Side-chain swaps in an antibody Fv against an EthD family reductase

The binder covered a largely helical patch of an EthD family reductase from Hyphomicrobiales, along with nearby strand residues. The patch mixed small hydrophobic side chains with charged ones. All structures and binding outcomes here were computer predictions rather than measurements.

Target sequence: MIRRVSFIRRKDGITRDEFEAIWTGEHAAIVRQVPGIRGIRFSMIDHLAPADIGWDGVGETWFDTIADADRAFATEPFASRLAVNRPQFIGHAHSCYIVERDPVPPSALANLEEKK

Starting Fv: VH: EVQLVESGGGLVQPGGSLRLSCAASGFPIKYFSMHWVRQAPGKGLEWVASIKIESGSTSYADSVKGRFTISADTSKNTAYLQMNSLRAEDTAVYYCARALYGDYFDSDYYNVFAYWGQGTLVTVSS VL: DIQMTQSPSSLSASVGDRVTITCRASQSIYNNLAWYQQKPGKAPKLLIYSASILQSGVPSRFSGSRSGTDFTLTISSLQPEDFATYYCQQGYSSSGIYTFGQGTKVEIK

Structure prediction before any mutation:
Amino acid sequence: MIRRVSFIRRKDGITRDEFEAIWTGEHAAIVRQVPGIRGIRFSMIDHLAPADIGWDGVGETWFDTIADADRAFATEPFASRLAVNRPQFIGHAHSCYIVERDPVPPSALANLEEKK
Amino acid sequence: EVQLVESGGGLVQPGGSLRLSCAASGFPIKYFSMHWVRQAPGKGLEWVASIKIESGSTSYADSVKGRFTISADTSKNTAYLQMNSLRAEDTAVYYCARALYGDYFDSDYYNVFAYWGQGTLVTVSS
Amino acid sequence: DIQMTQSPSSLSASVGDRVTITCRASQSIYNNLAWYQQKPGKAPKLLIYSASILQSGVPSRFSGSRSGTDFTLTISSLQPEDFATYYCQQGYSSSGIYTFGQGTKVEIK
């Protein structure tokens, strides 16, 4: 299983709340319908520093293969629905496929929490 | 279903003008990049022009710069290629094509020609 | 401009043969390469994008690969409908210019 990761900057002229509402609402509703989707996570970047780091959110989608992911987002009618929806809240985005390296697997952290 | 239909080809004299149309159906062209690609008789494919319709951003092959203009009318869901100062070497079948993804998919999205029309023949001859 | 050097310009093959066509980019284009098939009198058809990803509806006998700036289209077992001309195309958007290889005609032996 692979993860497609998107870094997203909101459209000029909208607030972070407006961005999040469209992203987790209408946008998520379209994305959950693309063929082969296994999971979706949308994360708002916490703005703790005084400087704008250039991004408002990180989107993650899970698929069986890179090819499945690329074809899913090219599949009609979803490609056209997303093409209409994205410019309503996205200024720009960069995406990549990640290769995970787990020096401490997340399951190991969950097991520590269970030992309470 | 995505469909593209070119029209406006024909016979024209050197120095003349012609406007090609690419009528799109099954998707809104406003949010996609549209392209013109030509093929001279017996020759290979040559990219001619591209437009990102919403932003108005255009690009042209050096062989047509200053003579050809790509444009679109979103109310008609149609792209155009205005060809001026036509030359014999402009004789070709002209195809329109749509990108694989919408313009806001990724800043580095793939610029591939995923859907093609049937082509329209332009002949520049005296 | 990014030059795409495609080889061979033509080849003859029989049904069932393994066919290999190559393209070399004049500079790094990462995976931004597409392969097209064109039959006489028809528009080109996208076969492969991102160097190795099959377009929907393309038979699995087609495959693409990349090694540095060298890209390969392979037909594992040539079928009668595969006799056509094949083109590679670079789609590296930062240049704003798109170029095709000169084409490879695959003919019946």
């Amino acid at each position: 299983m692979i993860r497609r990761v998107s870094f997203i900057r909101r459209k000029d002229g909208i607030t972070r709340d407006e961005f999040e509402a469209i992203w987790t609402g209408e946008h998520a509703a379209i994305v959950r319908q693309v063929p082969g989707i296994r999971g979706i996570r949308f994360s708002m970047i916490d703005h703790l520093a005084p400087a704008d780091i250039g991004w408002d959110g990180v989107g993650e989608t899970w698929f069986d293969t890179i090819a499945d992911a690329d074809r899913a987002f090219a599949t009609e009618p979803f490609a056209s629905r997303l093409a209409v929806n994205r410019p309503q809240f996205i200024g720009h985005a960069h995406s990549c496929y990640i290769v995970e390296r787990d020096p401490v697997p997340p399951s190991a952290l969950a097991n520590l929490e269970e030992k309470k | 279903e995505v469909q593209l239909v070119e029209s406006g080809g024909g016979l024209v004299q050197p120095g003349g003008s012609l406007r090609l149309s690419c009528a799109a159906s099954g998707f809104p062209i406003k949010y996609f990049s549209m392209h013109w690609v030509r093929q001279a008789p017996g020759k290979g494919l040559e990219w001619v022009a591209s437009i990102k319709i919403e932003s108005g951003s255009t690009s042209y092959a050096d062989s047509v710069k200053g003579r050809f203009t790509i444009s679109a009318d979103t109310s008609k869901n149609t792209a155009y290629l205005q060809m001026n100062s036509l030359r014999a070497e402009d004789t070709a079948v002209y195809y329109c094509a749509r990108a694989l993804y919408g313009d806001y998919f990724d800043s580095d999205y793939y610029n591939v020609f995923a859907y093609w029309g049937q082509g329209t023949l332009v002949t520049v001859s005296s | 401009d990014i030059q795409m050097t495609q080889s061979p310009s033509s080849l003859s093959a029989s049904v069932g043969d393994r066919v290999t066509i190559t393209c070399r980019a004049s500079q790094s284009i990462y995976n931004n390469l597409a392969w097209y098939q064109q039959k006489p009198g028809k528009a080109p058809k996208l076969l492969i994008y991102s160097a190795s990803i099959l377009q929907s509806g393309v038979p699995s006998r087609f495959s693409g690969s990349r090694s540095g700036t060298d890209f390969t289209l392979t037909i594992s077992s040539l079928q009668p409908e595969d006799f056509a001309t094949y083109y590679c195309q670079q789609g590296y958007s930062s240049s704003g210019i798109y170029t095709f290889g000169q084409g490879t005609k695959v003919e019946i032996k």

Residues were numbered sequentially along each chain, not by an antibody scheme. Binder residues are labelled heavy or light. At the start, heavy CDR-H3 reached from target Asp70 across Phe73 and Arg86 to the strand around His94, and heavy Arg98 formed a salt bridge with target Glu76. CDR-H1 lay over target Ala83, while the light chain met target Ala67, Asp70 and Arg71. Each round tested a swap against the template, the best design up to that point.

Round 1. Light Ser50Leu replaced a CDR-L2 serine that only grazed target Asp70. Within the binder, the change decreased predicted affinity for the target. Leucine made no closer contact, and a larger nonpolar group probably had little to offer beside a carboxylate. The starting design remained the template.

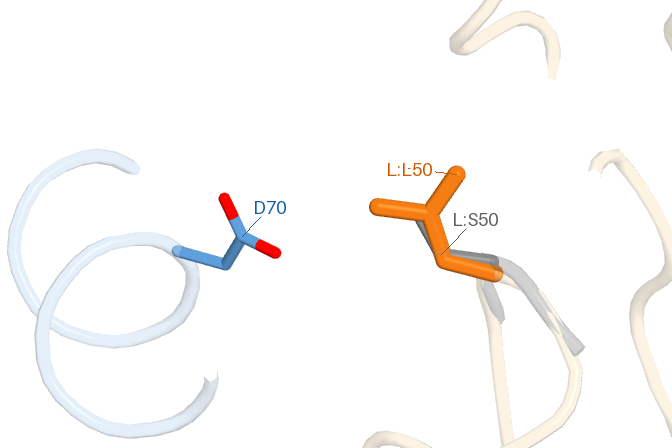
Light Ser50Leu beside target Asp70, with the old side chain gray, the new one orange and the target's residues blue. Dashes in these pictures mark polar contacts in a single prediction; the description keeps to bonds found in a majority of the models.

Round 2. Light Tyr49Ala removed a framework aromatic ring that rested against target Asp70. The variant lost much of its predicted affinity and was set aside. It could not be placed reliably on the target, which suggested that the ring supported this edge of the interface in a way a methyl group could not.

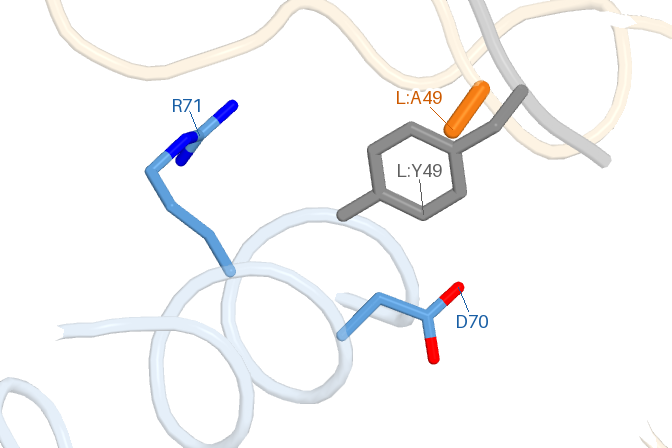
Light Tyr49Ala with target Asp70 and Arg71.

Round 3. Heavy Tyr115Asp altered a CDR-H3 residue in faint contact with target Ala74 and Glu76. For this swap, the computed binding verdict was strongly unfavorable, and tyrosine stayed. No dependable binding arrangement emerged. The faint contacts did not explain so large a drop, though the new charge may have repelled target Glu76, or the ring may have braced the base of the loop.

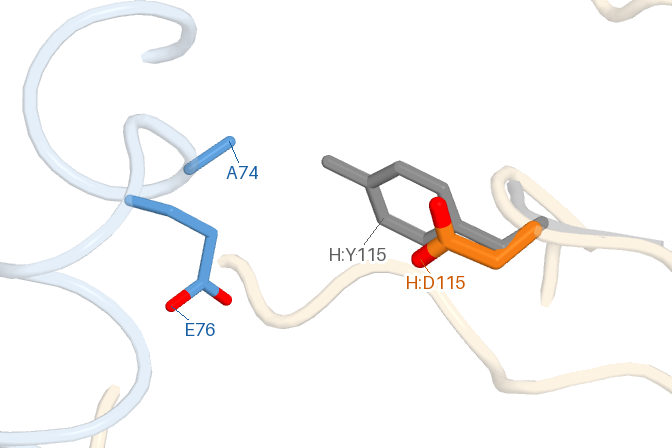
Heavy Tyr115Asp, laid onto the earlier design's pose, with target Ala74 and Glu76.

Round 4. Heavy Tyr101Asp changed a CDR-H3 tyrosine that hydrogen-bonded to the backbone of target Asp70 and lay against Phe73 and Ala74. The change sharply decreased the binder's modelled affinity and was dropped. The variant's position on the target was uncertain. Aspartate was probably too short to reproduce the hydrogen bond and poorly suited to a hydrophobic spot near another acid.

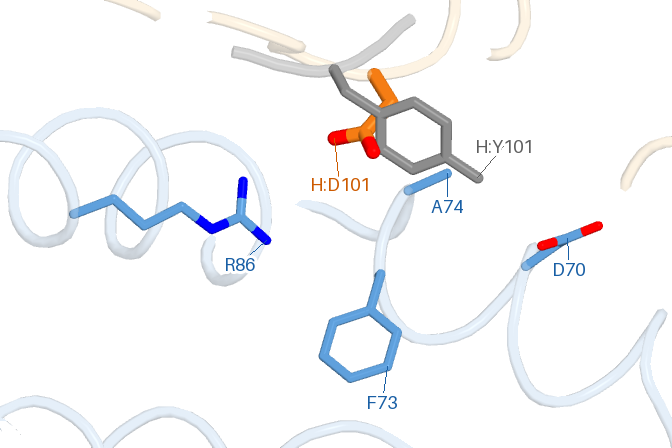
Heavy Tyr101Asp with target Asp70, Phe73, Ala74 and Arg86.

Round 5. Light Tyr49Phe took only the hydroxyl off the ring lying against target Asp70. The variant gained predicted affinity and became the template. Phenylalanine kept that contact and also reached target Arg71, as did light Ile53. Heavy Arg98 gained a hydrogen bond to target Ser80, while heavy Phe32 lost contact with that serine. The ring appeared to be the useful part, perhaps settling better without a polar tip to accommodate.

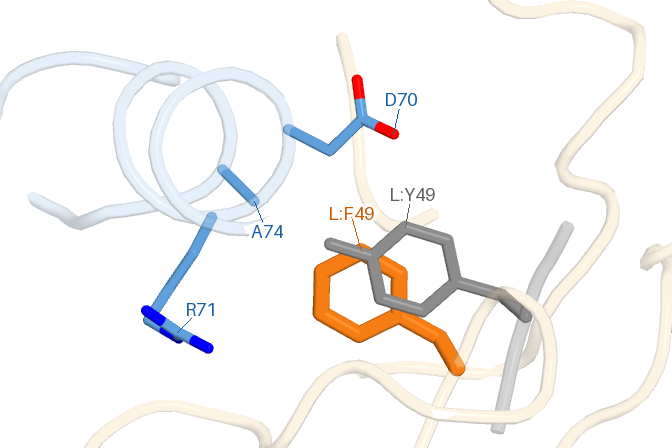
Light Tyr49Phe with target Asp70, Arg71 and Ala74.

Round 6. Light Leu54Pro changed a CDR-L2 residue whose backbone hydrogen-bonded to target Arg71. The predicted binding verdict was neutral, so the template kept leucine. The bond survived, presumably because it used the carbonyl oxygen, which proline retains. Heavy Phe32 regained target Ser80, and light Ile53 slipped off target Arg71.

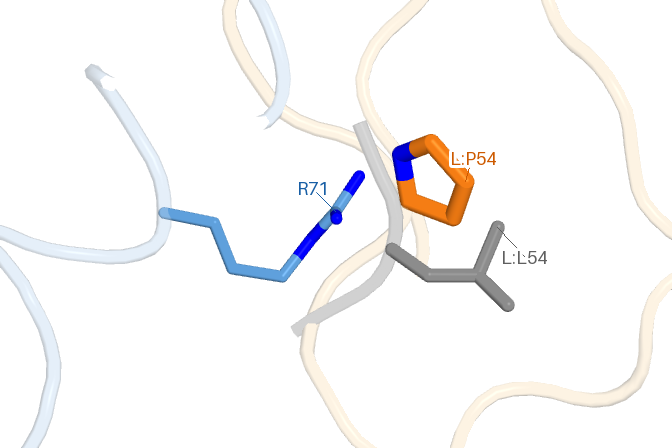
Light Leu54Pro with target Arg71.

Round 7. Heavy Tyr31Met exchanged the CDR-H1 ring covering target Ala83, Val84 and Pro87 for a flexible nonpolar chain. Within the binder, this greatly decreased expected affinity, and it was not kept. No trustworthy complex was obtained. Hydrophobicity alone seemed insufficient, possibly because this patch suited a broad, rigid face.

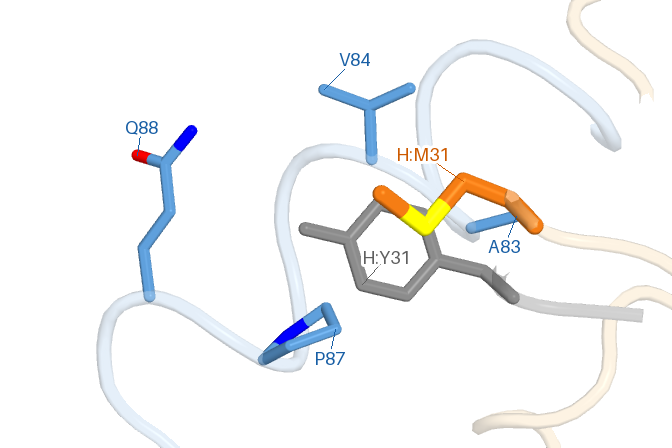
Heavy Tyr31Met with target Ala83, Val84, Pro87 and Gln88.

Round 8. Heavy Phe105His altered the CDR-H3 ring lodged among target Arg4, Phe73 and Arg86. The variant roughly kept its predicted affinity, and the template was unchanged. Histidine stayed against Phe73 and hydrogen-bonded to both arginines. Elsewhere, heavy Phe32 regained target Ser80, but the heavy Arg98 bond to Ser80 and the light Ile53 contact with target Arg71 disappeared. The new polar bonds may have just offset weaker hydrophobic packing.

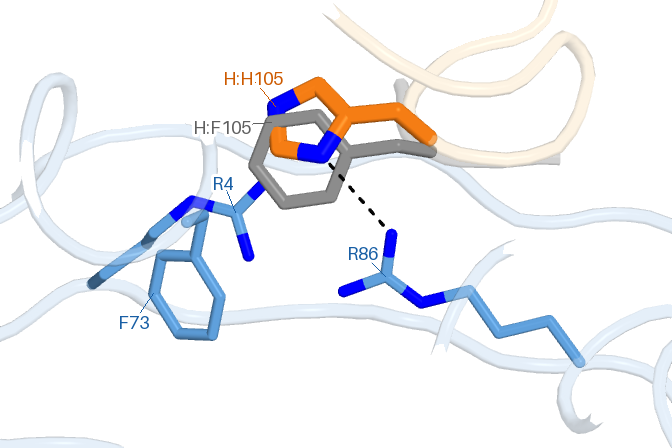
Heavy Phe105His with target Arg4, Phe73 and Arg86.

Round 9. Heavy Tyr31Asp put a short acid in place of the ring over target Ala83, Val84 and Pro87. Here the modelled binding verdict was heavily unfavorable, and tyrosine was retained. As with methionine, the binding geometry was unresolved. Loss of the ring was the likely shared cause, with a charge against nonpolar residues a possible added cost.

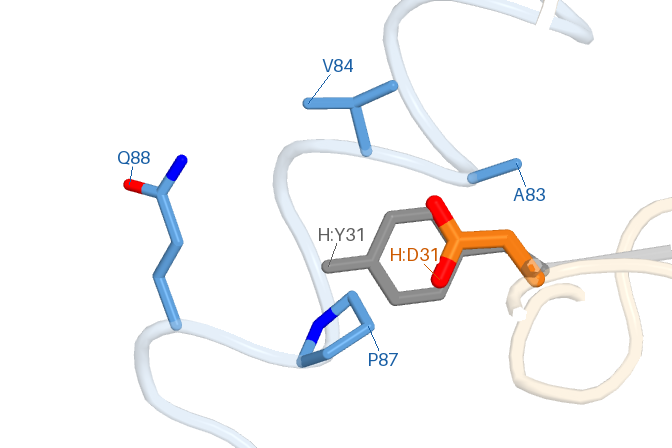
Heavy Tyr31Asp with target Ala83, Val84, Pro87 and Gln88.

Round 10. Light Phe49Ile substituted a branched aliphatic side chain for the ring touching target Asp70 and Arg71. The change decreased the binder's computed affinity, so phenylalanine stayed. Isoleucine held no consistent contact with the target. The heavy Arg98 bond to target Ser80 and the light Ile53 contact with target Arg71 were also lost. Taken with alanine and tyrosine, this pointed to a need for an aromatic ring's reach and flat shape.

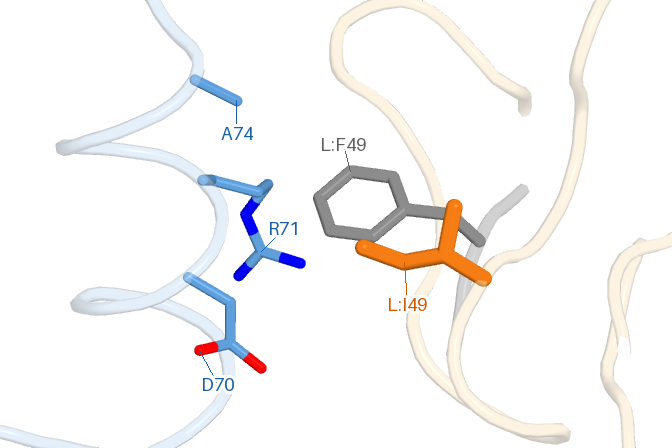
Light Phe49Ile with target Asp70, Arg71 and Ala74.

Round 11. Heavy Gly102Pro replaced a CDR-H3 glycine that just brushed target Ala83. The variant gained modelled affinity and was carried forward as the template. Proline sat against target Ala79 and Ala83, and heavy Tyr104 also reached Ala83. CDR-H1 gave up contacts: heavy Pro28 with target Val84, heavy Tyr31 with target Pro87, and heavy Phe32 with target Ala83. Proline probably outweighed these losses by filling the space over the small alanines and stiffening the loop.

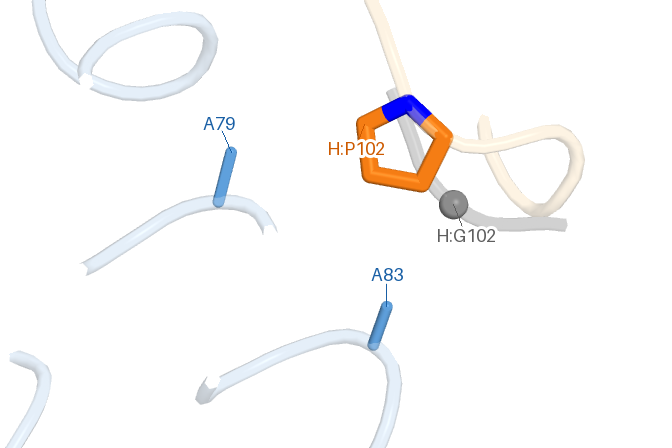
Heavy Gly102Pro with target Ala79 and Ala83.

Round 12. Heavy Leu100Val shortened a CDR-H3 side chain resting on target Ala74. The predicted binding verdict was unfavorable, and leucine remained. Valine hardly reached the alanine, and light Phe49 lost its contact with target Asp70. Leucine's extra length was apparently needed to bridge to so small a partner.

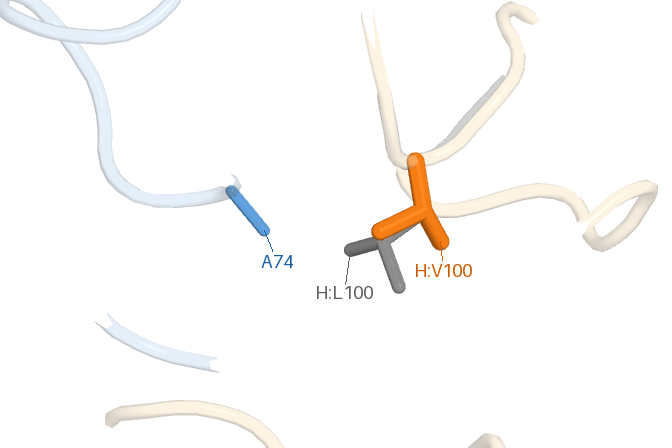
Heavy Leu100Val with target Ala74.

Round 13. Heavy Tyr104Asn put a small amide in place of a CDR-H3 ring lying against target Ala83 and Arg86. Within the binder, the change increased predicted affinity, giving a new template. Asparagine still touched Ala83 and hydrogen-bonded to its backbone, while its own backbone bonded to Arg86. Neighboring heavy Phe105 picked up packing against target Ala79, Leu82 and Arg86. The smaller residue likely let the loop sit closer to the helix.

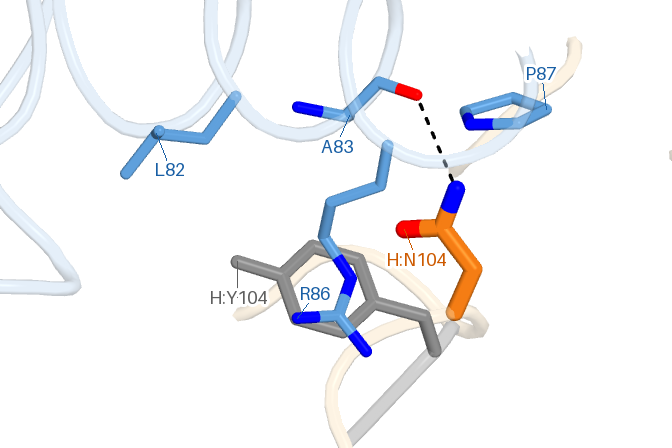
Heavy Tyr104Asn with target Leu82, Ala83, Arg86 and Pro87.

Round 14. Heavy Phe105Gly removed the side chain now nestled among target Phe73, Ala79, Leu82 and Arg86. The variant lost expected affinity and was not adopted. Glycine only skimmed Arg86, heavy Pro102 came away from target Ala79, and heavy Asn104 lost its backbone bond to Arg86. Since histidine had been tolerated in an earlier template, a ring here seemed to fill the site and steady its neighbors.

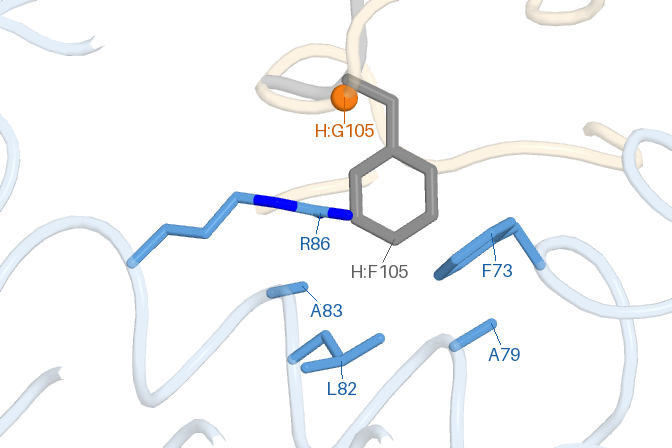
Heavy Phe105Gly with target Phe73, Ala79, Leu82, Ala83 and Arg86.

The best design was the template from round 13, combining light Tyr49Phe with heavy Gly102Pro/Tyr104Asn. It was predicted to bind far better than the starting Fv, and its interface was modelled with confidence.

Final Fv: VH: EVQLVESGGGLVQPGGSLRLSCAASGFPIKYFSMHWVRQAPGKGLEWVASIKIESGSTSYADSVKGRFTISADTSKNTAYLQMNSLRAEDTAVYYCARALYPDNFDSDYYNVFAYWGQGTLVTVSS VL: DIQMTQSPSSLSASVGDRVTITCRASQSIYNNLAWYQQKPGKAPKLLIFSASILQSGVPSRFSGSRSGTDFTLTISSLQPEDFATYYCQQGYSSSGIYTFGQGTKVEIK

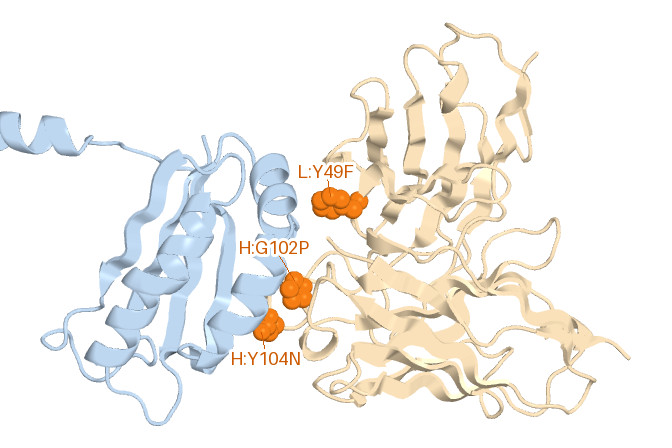
The whole final complex, with the target pale blue, the binder pale orange and the side chains that differ from the start as orange spheres.

Overall, the predictions favored a binder that fitted closely to the target's alanine-rich helical face. They favored aromatic rings at heavy 31 over target Ala83 and Val84, at heavy 101 against target Asp70, Phe73 and Ala74, and at light 49 beside target Asp70, where phenylalanine did best. Heavy 105 suited a ring near target Phe73 and Arg86, and heavy 115 was better left as tyrosine. Among the other side chains, heavy Leu100 had the length to reach target Ala74, heavy Pro102 fitted over target Ala79 and Ala83, and heavy Asn104 supplied a compact hydrogen-bonding group. Salt bridges from heavy Arg98 to target Glu76 and from heavy Asp106 to target Arg4 featured in the final model but were never tested. The predictions argued against aspartate at heavy 31, 101 or 115, nonaromatic replacements at heavy 31 or light 49, valine at heavy 100, glycine at heavy 105, and leucine at light 50.